# Substitutions in an antibody Fv against a plasmid stabilisation system protein

The target is a plasmid stabilisation system protein from Flavobacteriales.

Target sequence: MEVRWTEEAAKKLEDNLDFWIEKNKSNEYSLKIIQQVELVEKAISENPYFLANYIKSLNLYKRNFFNGKFSLLYEVIEEQGLIYIKLFRSNREKPID

Starting antibody Fv: VH: QVQLQESGPGLVKPSETLSLTCTVSGFSGFWYLLHWVRQAPGKGLEWLGVITIRGSAYYNTPFTSRLTISVDTSKNQFSLKLSSVTAADTAVYYCARVDSNSDIHWGQGTLVTVSS VL: EIVLTQSPDFQSVTPKEKVTITCRASQSVENYLHWYQQKPDQSPKLLIKHASTLVSGIPSRFSGSGSGTDFTLTINSLEAEDAATYYCQQTSLNPETFGQGTKLEIK

Predicted starting complex, target first:
Amino acid sequence: MEVRWTEEAAKKLEDNLDFWIEKNKSNEYSLKIIQQVELVEKAISENPYFLANYIKSLNLYKRNFFNGKFSLLYEVIEEQGLIYIKLFRSNREKPID
Amino acid sequence: QVQLQESGPGLVKPSETLSLTCTVSGFSGFWYLLHWVRQAPGKGLEWLGVITIRGSAYYNTPFTSRLTISVDTSKNQFSLKLSSVTAADTAVYYCARVDSNSDIHWGQGTLVTVSS
Amino acid sequence: EIVLTQSPDFQSVTPKEKVTITCRASQSVENYLHWYQQKPDQSPKLLIKHASTLVSGIPSRFSGSGSGTDFTLTINSLEAEDAATYYCQQTSLNPETFGQGTKLEIK
């Protein structure tokens, strides 16, 4: 299936990459994050339901990656063969309850 | 296969702005880092800065007041502007792409001479 | 800024001999140290990434070792085509920096 990113999700990813470059004064961790994003995107494109949790309140699937440090939240549009990445999230943040 | 090509004027007058474009073709991935590096004649390599495809740029300290790196994602074109140039800015200018595997792909380089 | 100091600056070498080039960093760069070959009028060419990982397509006579502050590039049985200038680069800390270069010539 084809994977696309919303502008908001891509911006969240970029904000996270910028944060780590600025914090570490180094590009290396951000390069690792991108490598992991490319791996999980490929895995999602091949089977969007595998290792994913359905989040009913959001009507989205959630896939954790990079040893649980990050998540993608996405919509699956089977009739169009499309997957839309709606949110990139860092799981290092405290749970919101 | 990814290819990088630098372009711009080969001669720039002192005090003017050096302006270069790097065109990236053959790329189908999501995100990468685009670096600008220069090499003065007979000298070593000097890192100028880096930009993401989304436009976040980071500069080498001596250049923060003179250097702007930008991207036009619709054209896969990256720009370098260096203001107030002197003869010390005469160099071969390279763009280089770093991918997610930390492999680097260089352009062929373009010589810019600062002279009246 | 991390200063990288290469040694030697220049070496004249007989083909088939083992060549060793060193790079010392002013502070630890972990394994974020890379080696390049540059021939006249050419772009730099990546040989070794992350201190010791040989880049695909680079001959196995090239190897890298070290971590932290002391790094070595080894050419095990020099070929005539290996005459070039070699640079180390660190990517551990921005601004990224290069060593001053080591020029190898064939005797």

All structures and binding effects here are computed rather than measured, and may be mistaken.

## Trial 1: H:R54S

H:R54, in CDR-H2, lies against target E14 and forms a salt bridge with it. (H: and L: mark the binder's heavy and light chains, unprefixed residues are the target's, and each chain is numbered sequentially.) Introducing H:R54S increases predicted affinity, and the variant becomes the working design.

Serine still touches E14 and gains a hydrogen bond to D18. Nearby, H:W31 picks up W5 and A10, while H:F30 lets go of W5 and L13. The new bond and this repacking may together outweigh the lost salt bridge.

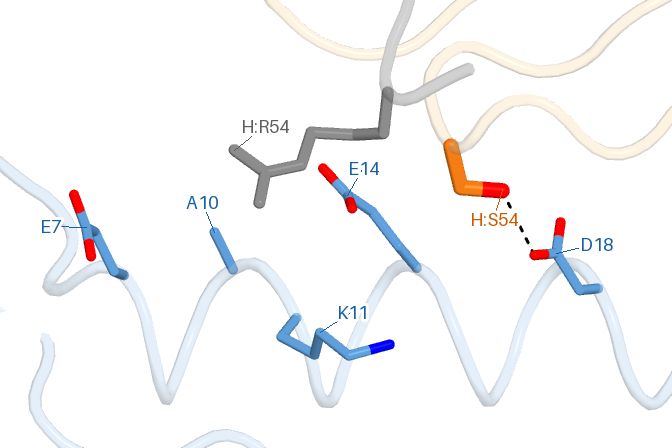
H:R54S, with the old side chain gray, the new one orange, and target residues including E14 and D18 blue. In every panel, a dashed line is a polar contact in that particular model; some don't hold up in repeat predictions, and the text doesn't count them.

## Trial 2: H:L33I/L:L93F

H:L33 in CDR-H1 rests on N27 and L31, and L:L93 in CDR-L3 rests on K25. Variant H:L33I/L:L93F is predicted to be strongly affinity-lowering and is dropped.

Isoleucine trades N27 for I34, phenylalanine only grazes N24 and K25, and H:W31 loses L17. Both replacements are still hydrophobic, so shape is the likelier problem, though their effects cannot be separated.

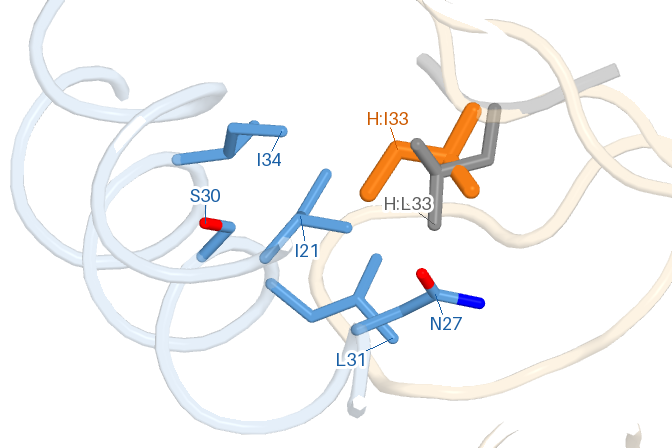
H:L33I beside target N27, L31 and I34.

## Trial 3: H:Y58H/H:D99N

H:Y58 in CDR-H2 covers I21, while H:D99 in CDR-H3 hardly reaches L31. With H:Y58H/H:D99N, predicted binding is flat against the working design, which stays as it is.

Histidine keeps the I21 contact and asparagine remains peripheral. A smaller ring apparently suffices to cover I21.

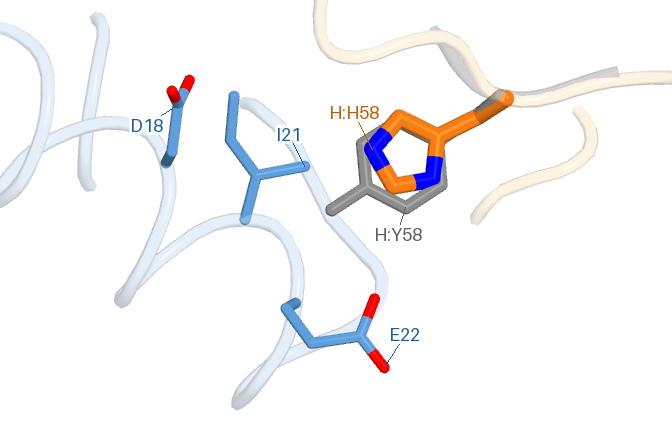
H:Y58H with target D18, I21 and E22.

## Trial 4: H:L33I/H:S102R

H:L33 contacts N27 and L31, whereas H:S102 in CDR-H3 has no consistent partner. Introducing H:L33I/H:S102R decreases predicted affinity, so neither substitution is kept.

Arginine forms a salt bridge with E28, but isoleucine again loses N27. Both variants containing H:L33I fare worse, which suggests that branching close to the backbone fits poorly here, although neither tests it alone.

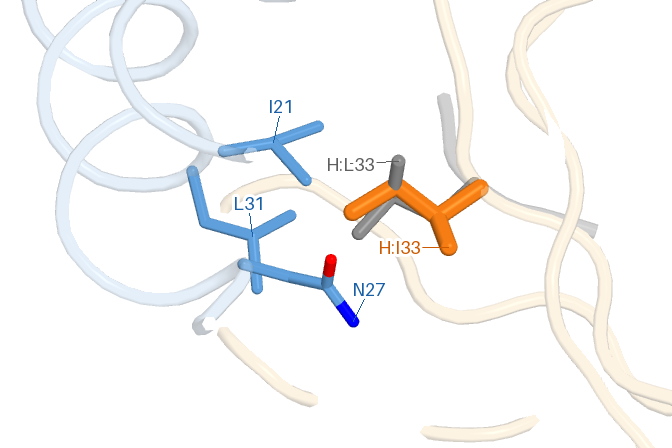
H:L33I near target I21, N27 and L31.

## Trial 5: H:W31Y/L:N94F

H:W31 in CDR-H1 spans W5, A10, L13, L17 and I34. L:N94 in CDR-L3 lies against K25, shares a backbone hydrogen bond with it, and also bonds to N27. Variant H:W31Y/L:N94F is modelled as affinity-preserving and is not carried forward.

Tyrosine touches just I34 and E38. Phenylalanine keeps the backbone bond and spreads over I21, K25, S26 and N27, while N27 bonds to H:H35 in place of L:N94 and L:E96. Packing gained at one site may balance packing lost at the other.

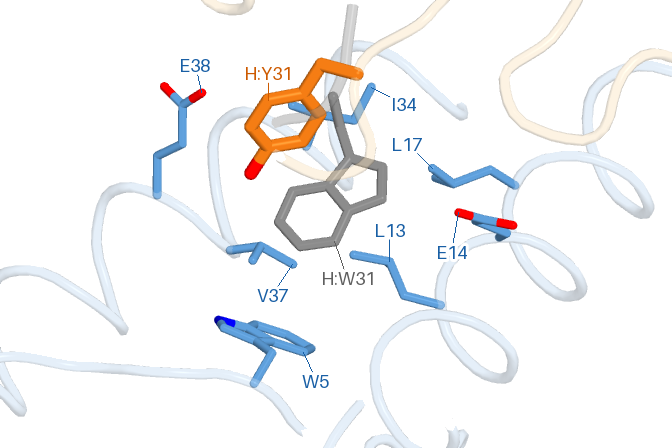
H:W31Y among target W5, L13, L17, I34 and E38.

## Trial 6: H:S56K

H:S56 in CDR-H2 makes a hydrogen bond to D18. H:S56K leaves computed binding level with the working design, so serine stays.

Lysine leans on D18 without a salt bridge, and H:F30 regains W5. Exchanging the hydrogen bond for these contacts seems a roughly even trade.

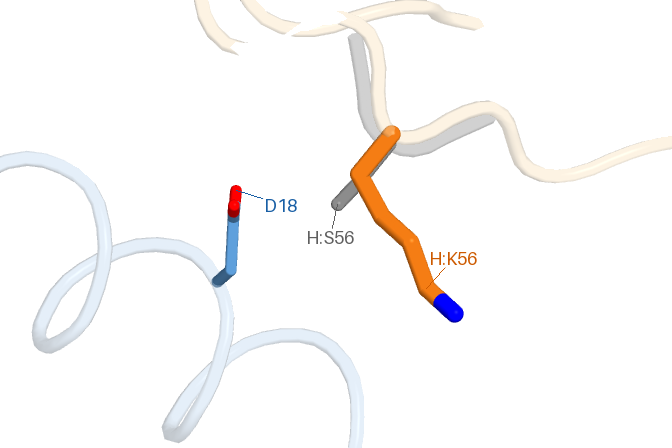
H:S56K next to target D18.

## Trial 7: H:S54R/L:N94F

H:S54 touches E14 and bonds to D18, while L:N94 engages K25 and N27. Introducing H:S54R/L:N94F leaves predicted affinity about the same, and the pair is set aside.

Arginine forms salt bridges with E14 and D15 but sits near the positively charged K11, and H:W31 loses W5, A10 and L13. Phenylalanine again covers I21 and the K25 loop. Given trial 1, it may be offsetting a cost of arginine.

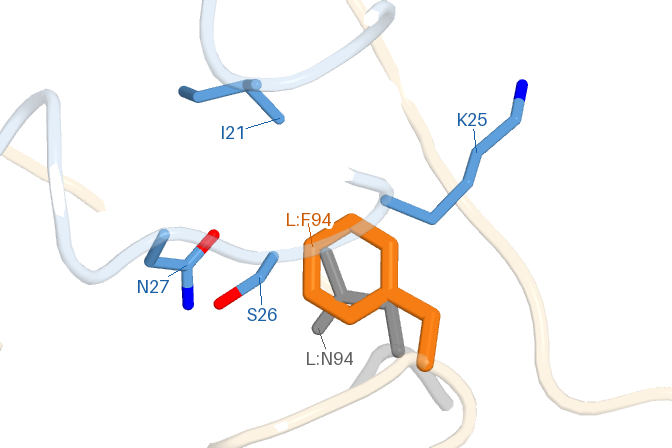
L:N94F with target I21, K25, S26 and N27.

## Trial 8: H:N101T

H:N101 in CDR-H3 is hydrogen-bonded to Q35. Variant H:N101T is predicted to preserve affinity and is not adopted.

Threonine only brushes Q35, while H:F30 gains packing and H:W31 loses some. The Q35 bond probably contributes little, as is common when water can satisfy the same polar groups.

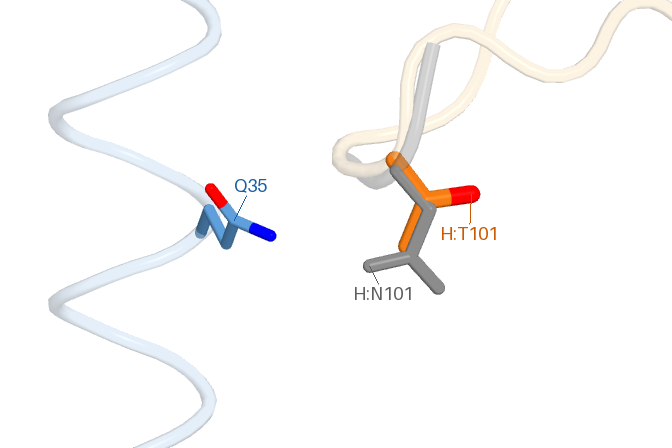
H:N101T beside target Q35.

## Trial 9: H:Y58W

The ring of H:Y58 rests on I21. With H:Y58W, predicted binding rises above that of the working design, and tryptophan is carried forward alongside H:S54.

The larger ring keeps I21, extends onto D18 and makes a hydrogen bond to E22, although H:W31 loses L17. An indole offers both a broad face and an NH donor, which likely suits a hydrophobic residue flanked by acids.

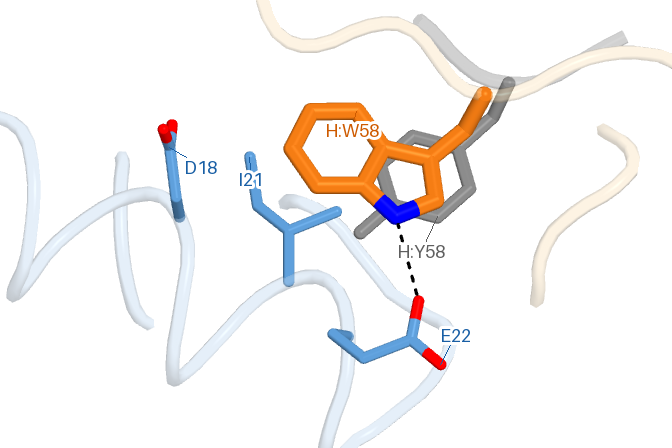
H:Y58W against target D18, I21 and E22.

## Trial 10: L:Y32P/L:N94D

L:Y32 in CDR-L1 lies against E28 and bonds to K32, and L:N94 holds K25 and N27. Introducing L:Y32P/L:N94D decreases modelled affinity, so the working design stands.

Proline retains E28 and aspartate retains K25, but their bonds to K32 and N27 are gone, as is the contact between L:L93 and K25. Proline may constrain its loop unfavorably, or an added negative charge may be unwelcome on this acid-rich surface.

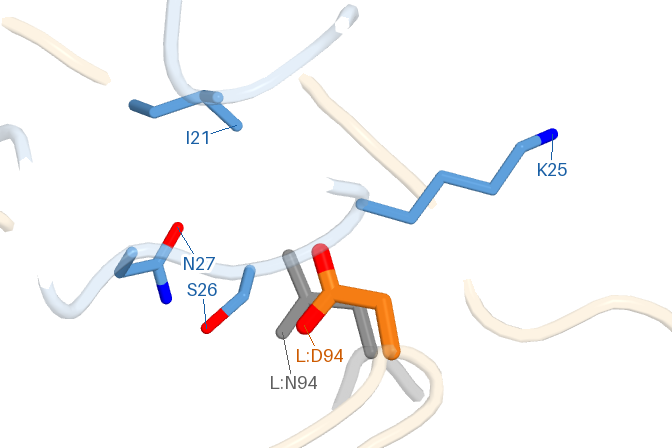
L:N94D near target K25, S26 and N27.

## Trial 11: H:W31M

H:W31 now covers W5, A10, L13 and I34. Variant H:W31M is computed to be affinity-preserving, and tryptophan remains.

Methionine contacts L13, I34 and V37, while H:F30 takes up A10 and L13. A flexible hydrophobic side chain, helped by its neighbor, appears able to cover this patch about as well.

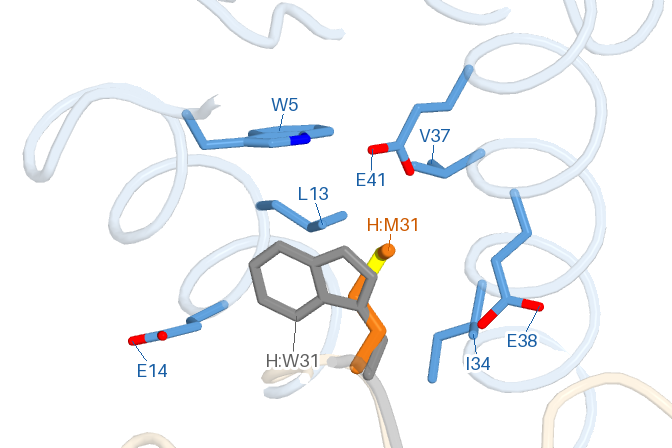
H:W31M among target W5, L13, I34 and V37.

## Trial 12: H:F30K/H:S56K

H:F30 in CDR-H1 has no lasting target contact in the working design, and H:S56 bonds to D18. H:F30K/H:S56K moves predicted binding up, and both lysines join the working design.

H:K30 skims W5 and A10, and H:K56 rests on D18. These contacts do not explain the gain, though added positive charge may complement the acidic target at longer range. H:S56K alone was neutral in trial 6, but that preceded H:Y58W, so the credit stays with the pair.

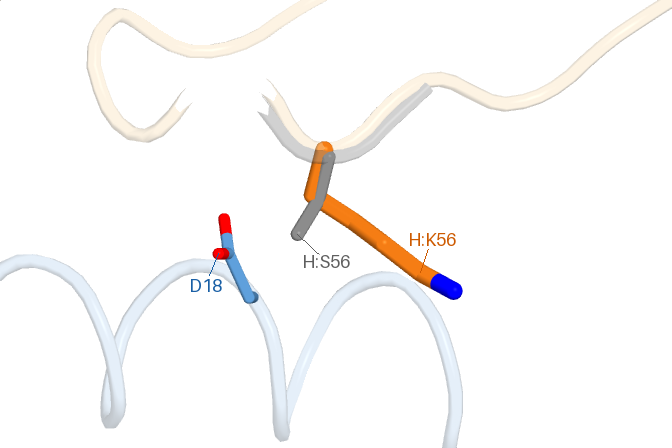
H:S56K alongside target D18.

## Trial 13: L:Y32H

L:Y32 contacts E28 and is hydrogen-bonded to K32. Introducing L:Y32H leaves expected affinity essentially unchanged, so tyrosine is retained.

Histidine keeps E28 but loses the K32 bond. That bond therefore looks dispensable, and its loss alone is unlikely to explain trial 10.

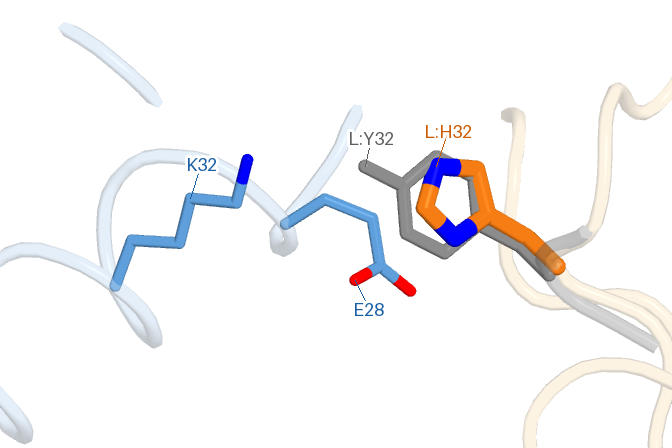
L:Y32H with target E28 and K32.

## Trial 14: H:K30V

H:K30 makes only glancing contact with W5 and A10. Variant H:K30V is modelled as affinity-preserving, and lysine stays.

Valine finds no stable partner on the target. A positive charge at this position thus seems unnecessary, which argues against attributing the gain in trial 12 to the charge of H:K30.

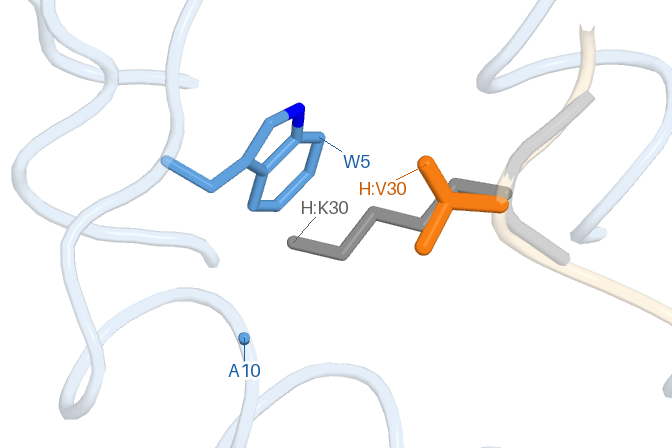
H:K30V near target W5 and A10.

## Trial 15: L:T91L

L:T91 in CDR-L3 forms a hydrogen bond with E28. With L:T91L, predicted binding is flat relative to the working design, and the substitution is not kept.

Leucine presses against E28 instead. Elsewhere, H:W31 gains a bond to E14 as H:S54 loses touch with it. The new contacts may compensate for the missing ones.

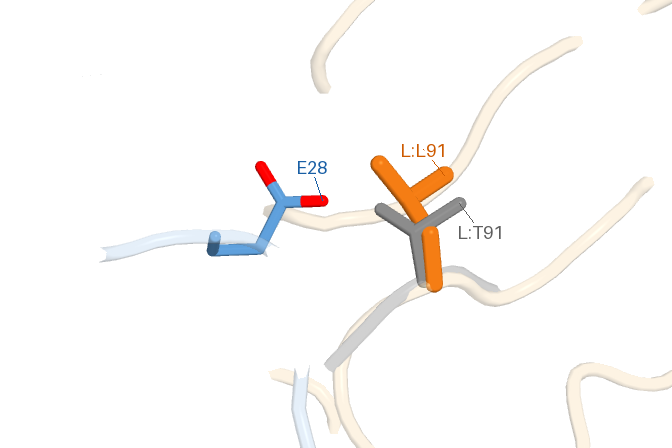
L:T91L beside target E28.

## Trial 16: H:S54Q/L:N94Y

H:S54 meets E14 and D18, and L:N94 meets K25 and N27. Introducing H:S54Q/L:N94Y decreases predicted affinity, and both substitutions are discarded.

Glutamine keeps serine's contacts and adds a bond to D15. Tyrosine covers I21, K25 and S26 and preserves the backbone bond. However, N27 loses its bonds to L:N94 and L:E96, L:L93 leaves K25, and H:W58 shifts its packing from D18 to E22. The bulkier pair may disturb its neighbors, but neither substitution can be singled out.

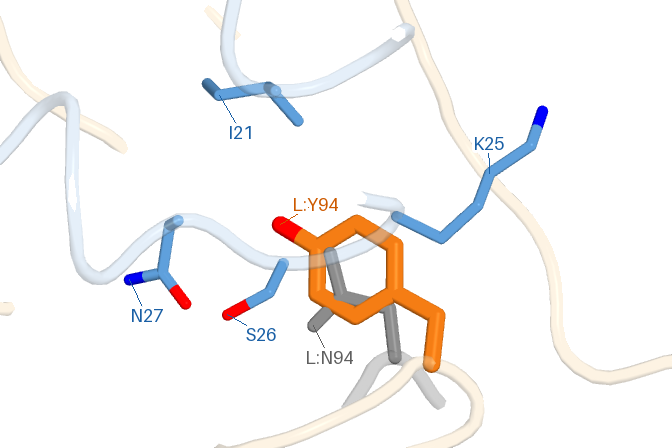
L:N94Y against target I21, K25, S26 and N27.

## Trial 17: L:S92G/L:N94L

In CDR-L3, L:S92 makes a backbone hydrogen bond to S26, while L:N94 bonds to the K25 backbone and to N27. Variant L:S92G/L:N94L is predicted to preserve affinity and is not taken forward.

Both backbone bonds survive, and leucine lies against K25 without bonding to N27. This loop's hold probably depends more on its main chain than on these side chains.

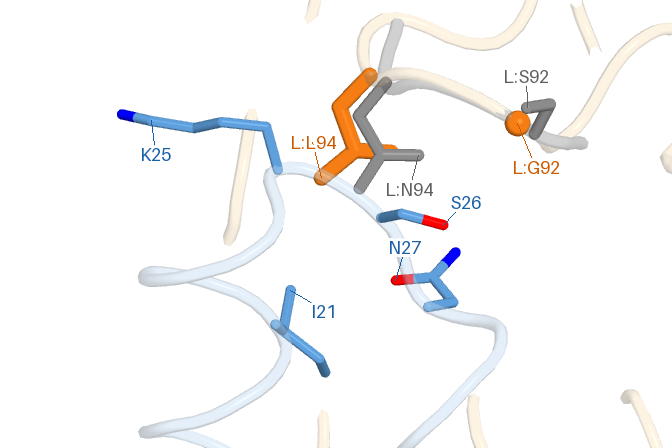
L:S92G/L:N94L with target I21, K25, S26 and N27.

## Trial 18: H:S100T/L:S92N

H:S100 in CDR-H3 sits against I34 and Q35 and bonds to E38, and L:S92 has its backbone bond to S26. H:S100T/L:S92N leaves computed binding level with the working design, which is unchanged.

Threonine shifts its packing from I34 to E38. The hydrogen bonds to E38 and S26 both persist, which may be why little changes.

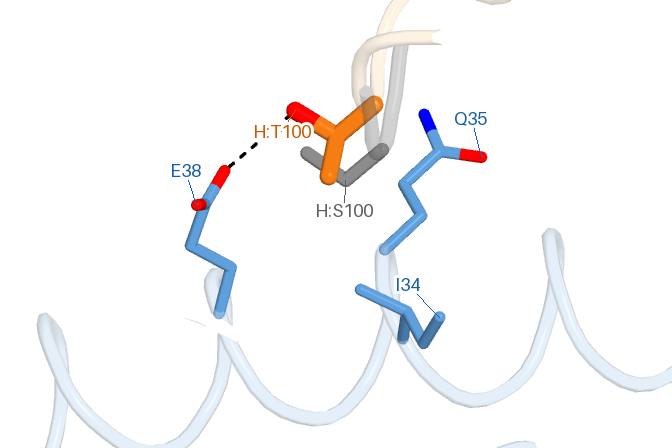
H:S100T beside target I34, Q35 and E38.

## The final design

The best design comes from trial 12 and carries H:F30K/H:R54S/H:S56K/H:Y58W, with the light chain unaltered. Its predicted binding is far better than that of the starting Fv, and its interface is modelled with confidence.

Final antibody Fv: VH: QVQLQESGPGLVKPSETLSLTCTVSGFSGKWYLLHWVRQAPGKGLEWLGVITISGKAWYNTPFTSRLTISVDTSKNQFSLKLSSVTAADTAVYYCARVDSNSDIHWGQGTLVTVSS VL: EIVLTQSPDFQSVTPKEKVTITCRASQSVENYLHWYQQKPDQSPKLLIKHASTLVSGIPSRFSGSGSGTDFTLTINSLEAEDAATYYCQQTSLNPETFGQGTKLEIK

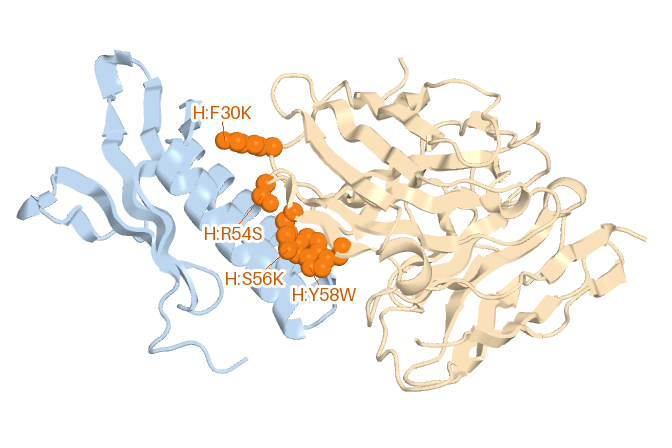
The final complex, with the target pale blue, the binder pale orange, and side chains that differ from the start shown as orange spheres.

## What this target wants from a binder

Along the acidic helix face bearing E14, D18 and E22, the predictions favor a small hydrogen-bonding serine at H:54 and tryptophan over I21 at H:58. Each is supported by a single substitution. Lysines at H:30 and H:56 are favored as a pair, although valine serves about as well at H:30.

On the hydrophobic surface, the models favor a sizeable nonpolar side chain at H:31, tryptophan or methionine, over L13 and I34. They also appear to prefer leucine at H:33 against N27 and L31. H:V98, which is never varied, adds contact with L31, and a small hydroxyl side chain at H:100 reaches E38.

In the light chain, backbone bonds from L:92 and L:94 hold the K25–S26 loop and tolerate several side chains. L:32 and L:91 contact E28, but their side-chain hydrogen bonds can each be lost at little predicted cost.

The predictions argue against H:L33I, especially with L:L93F, and against L:Y32P/L:N94D and H:S54Q/L:N94Y, though all of this evidence comes from pairs. They also give no reason to add arginine simply for a salt bridge, since no variant that introduces one improves predicted binding.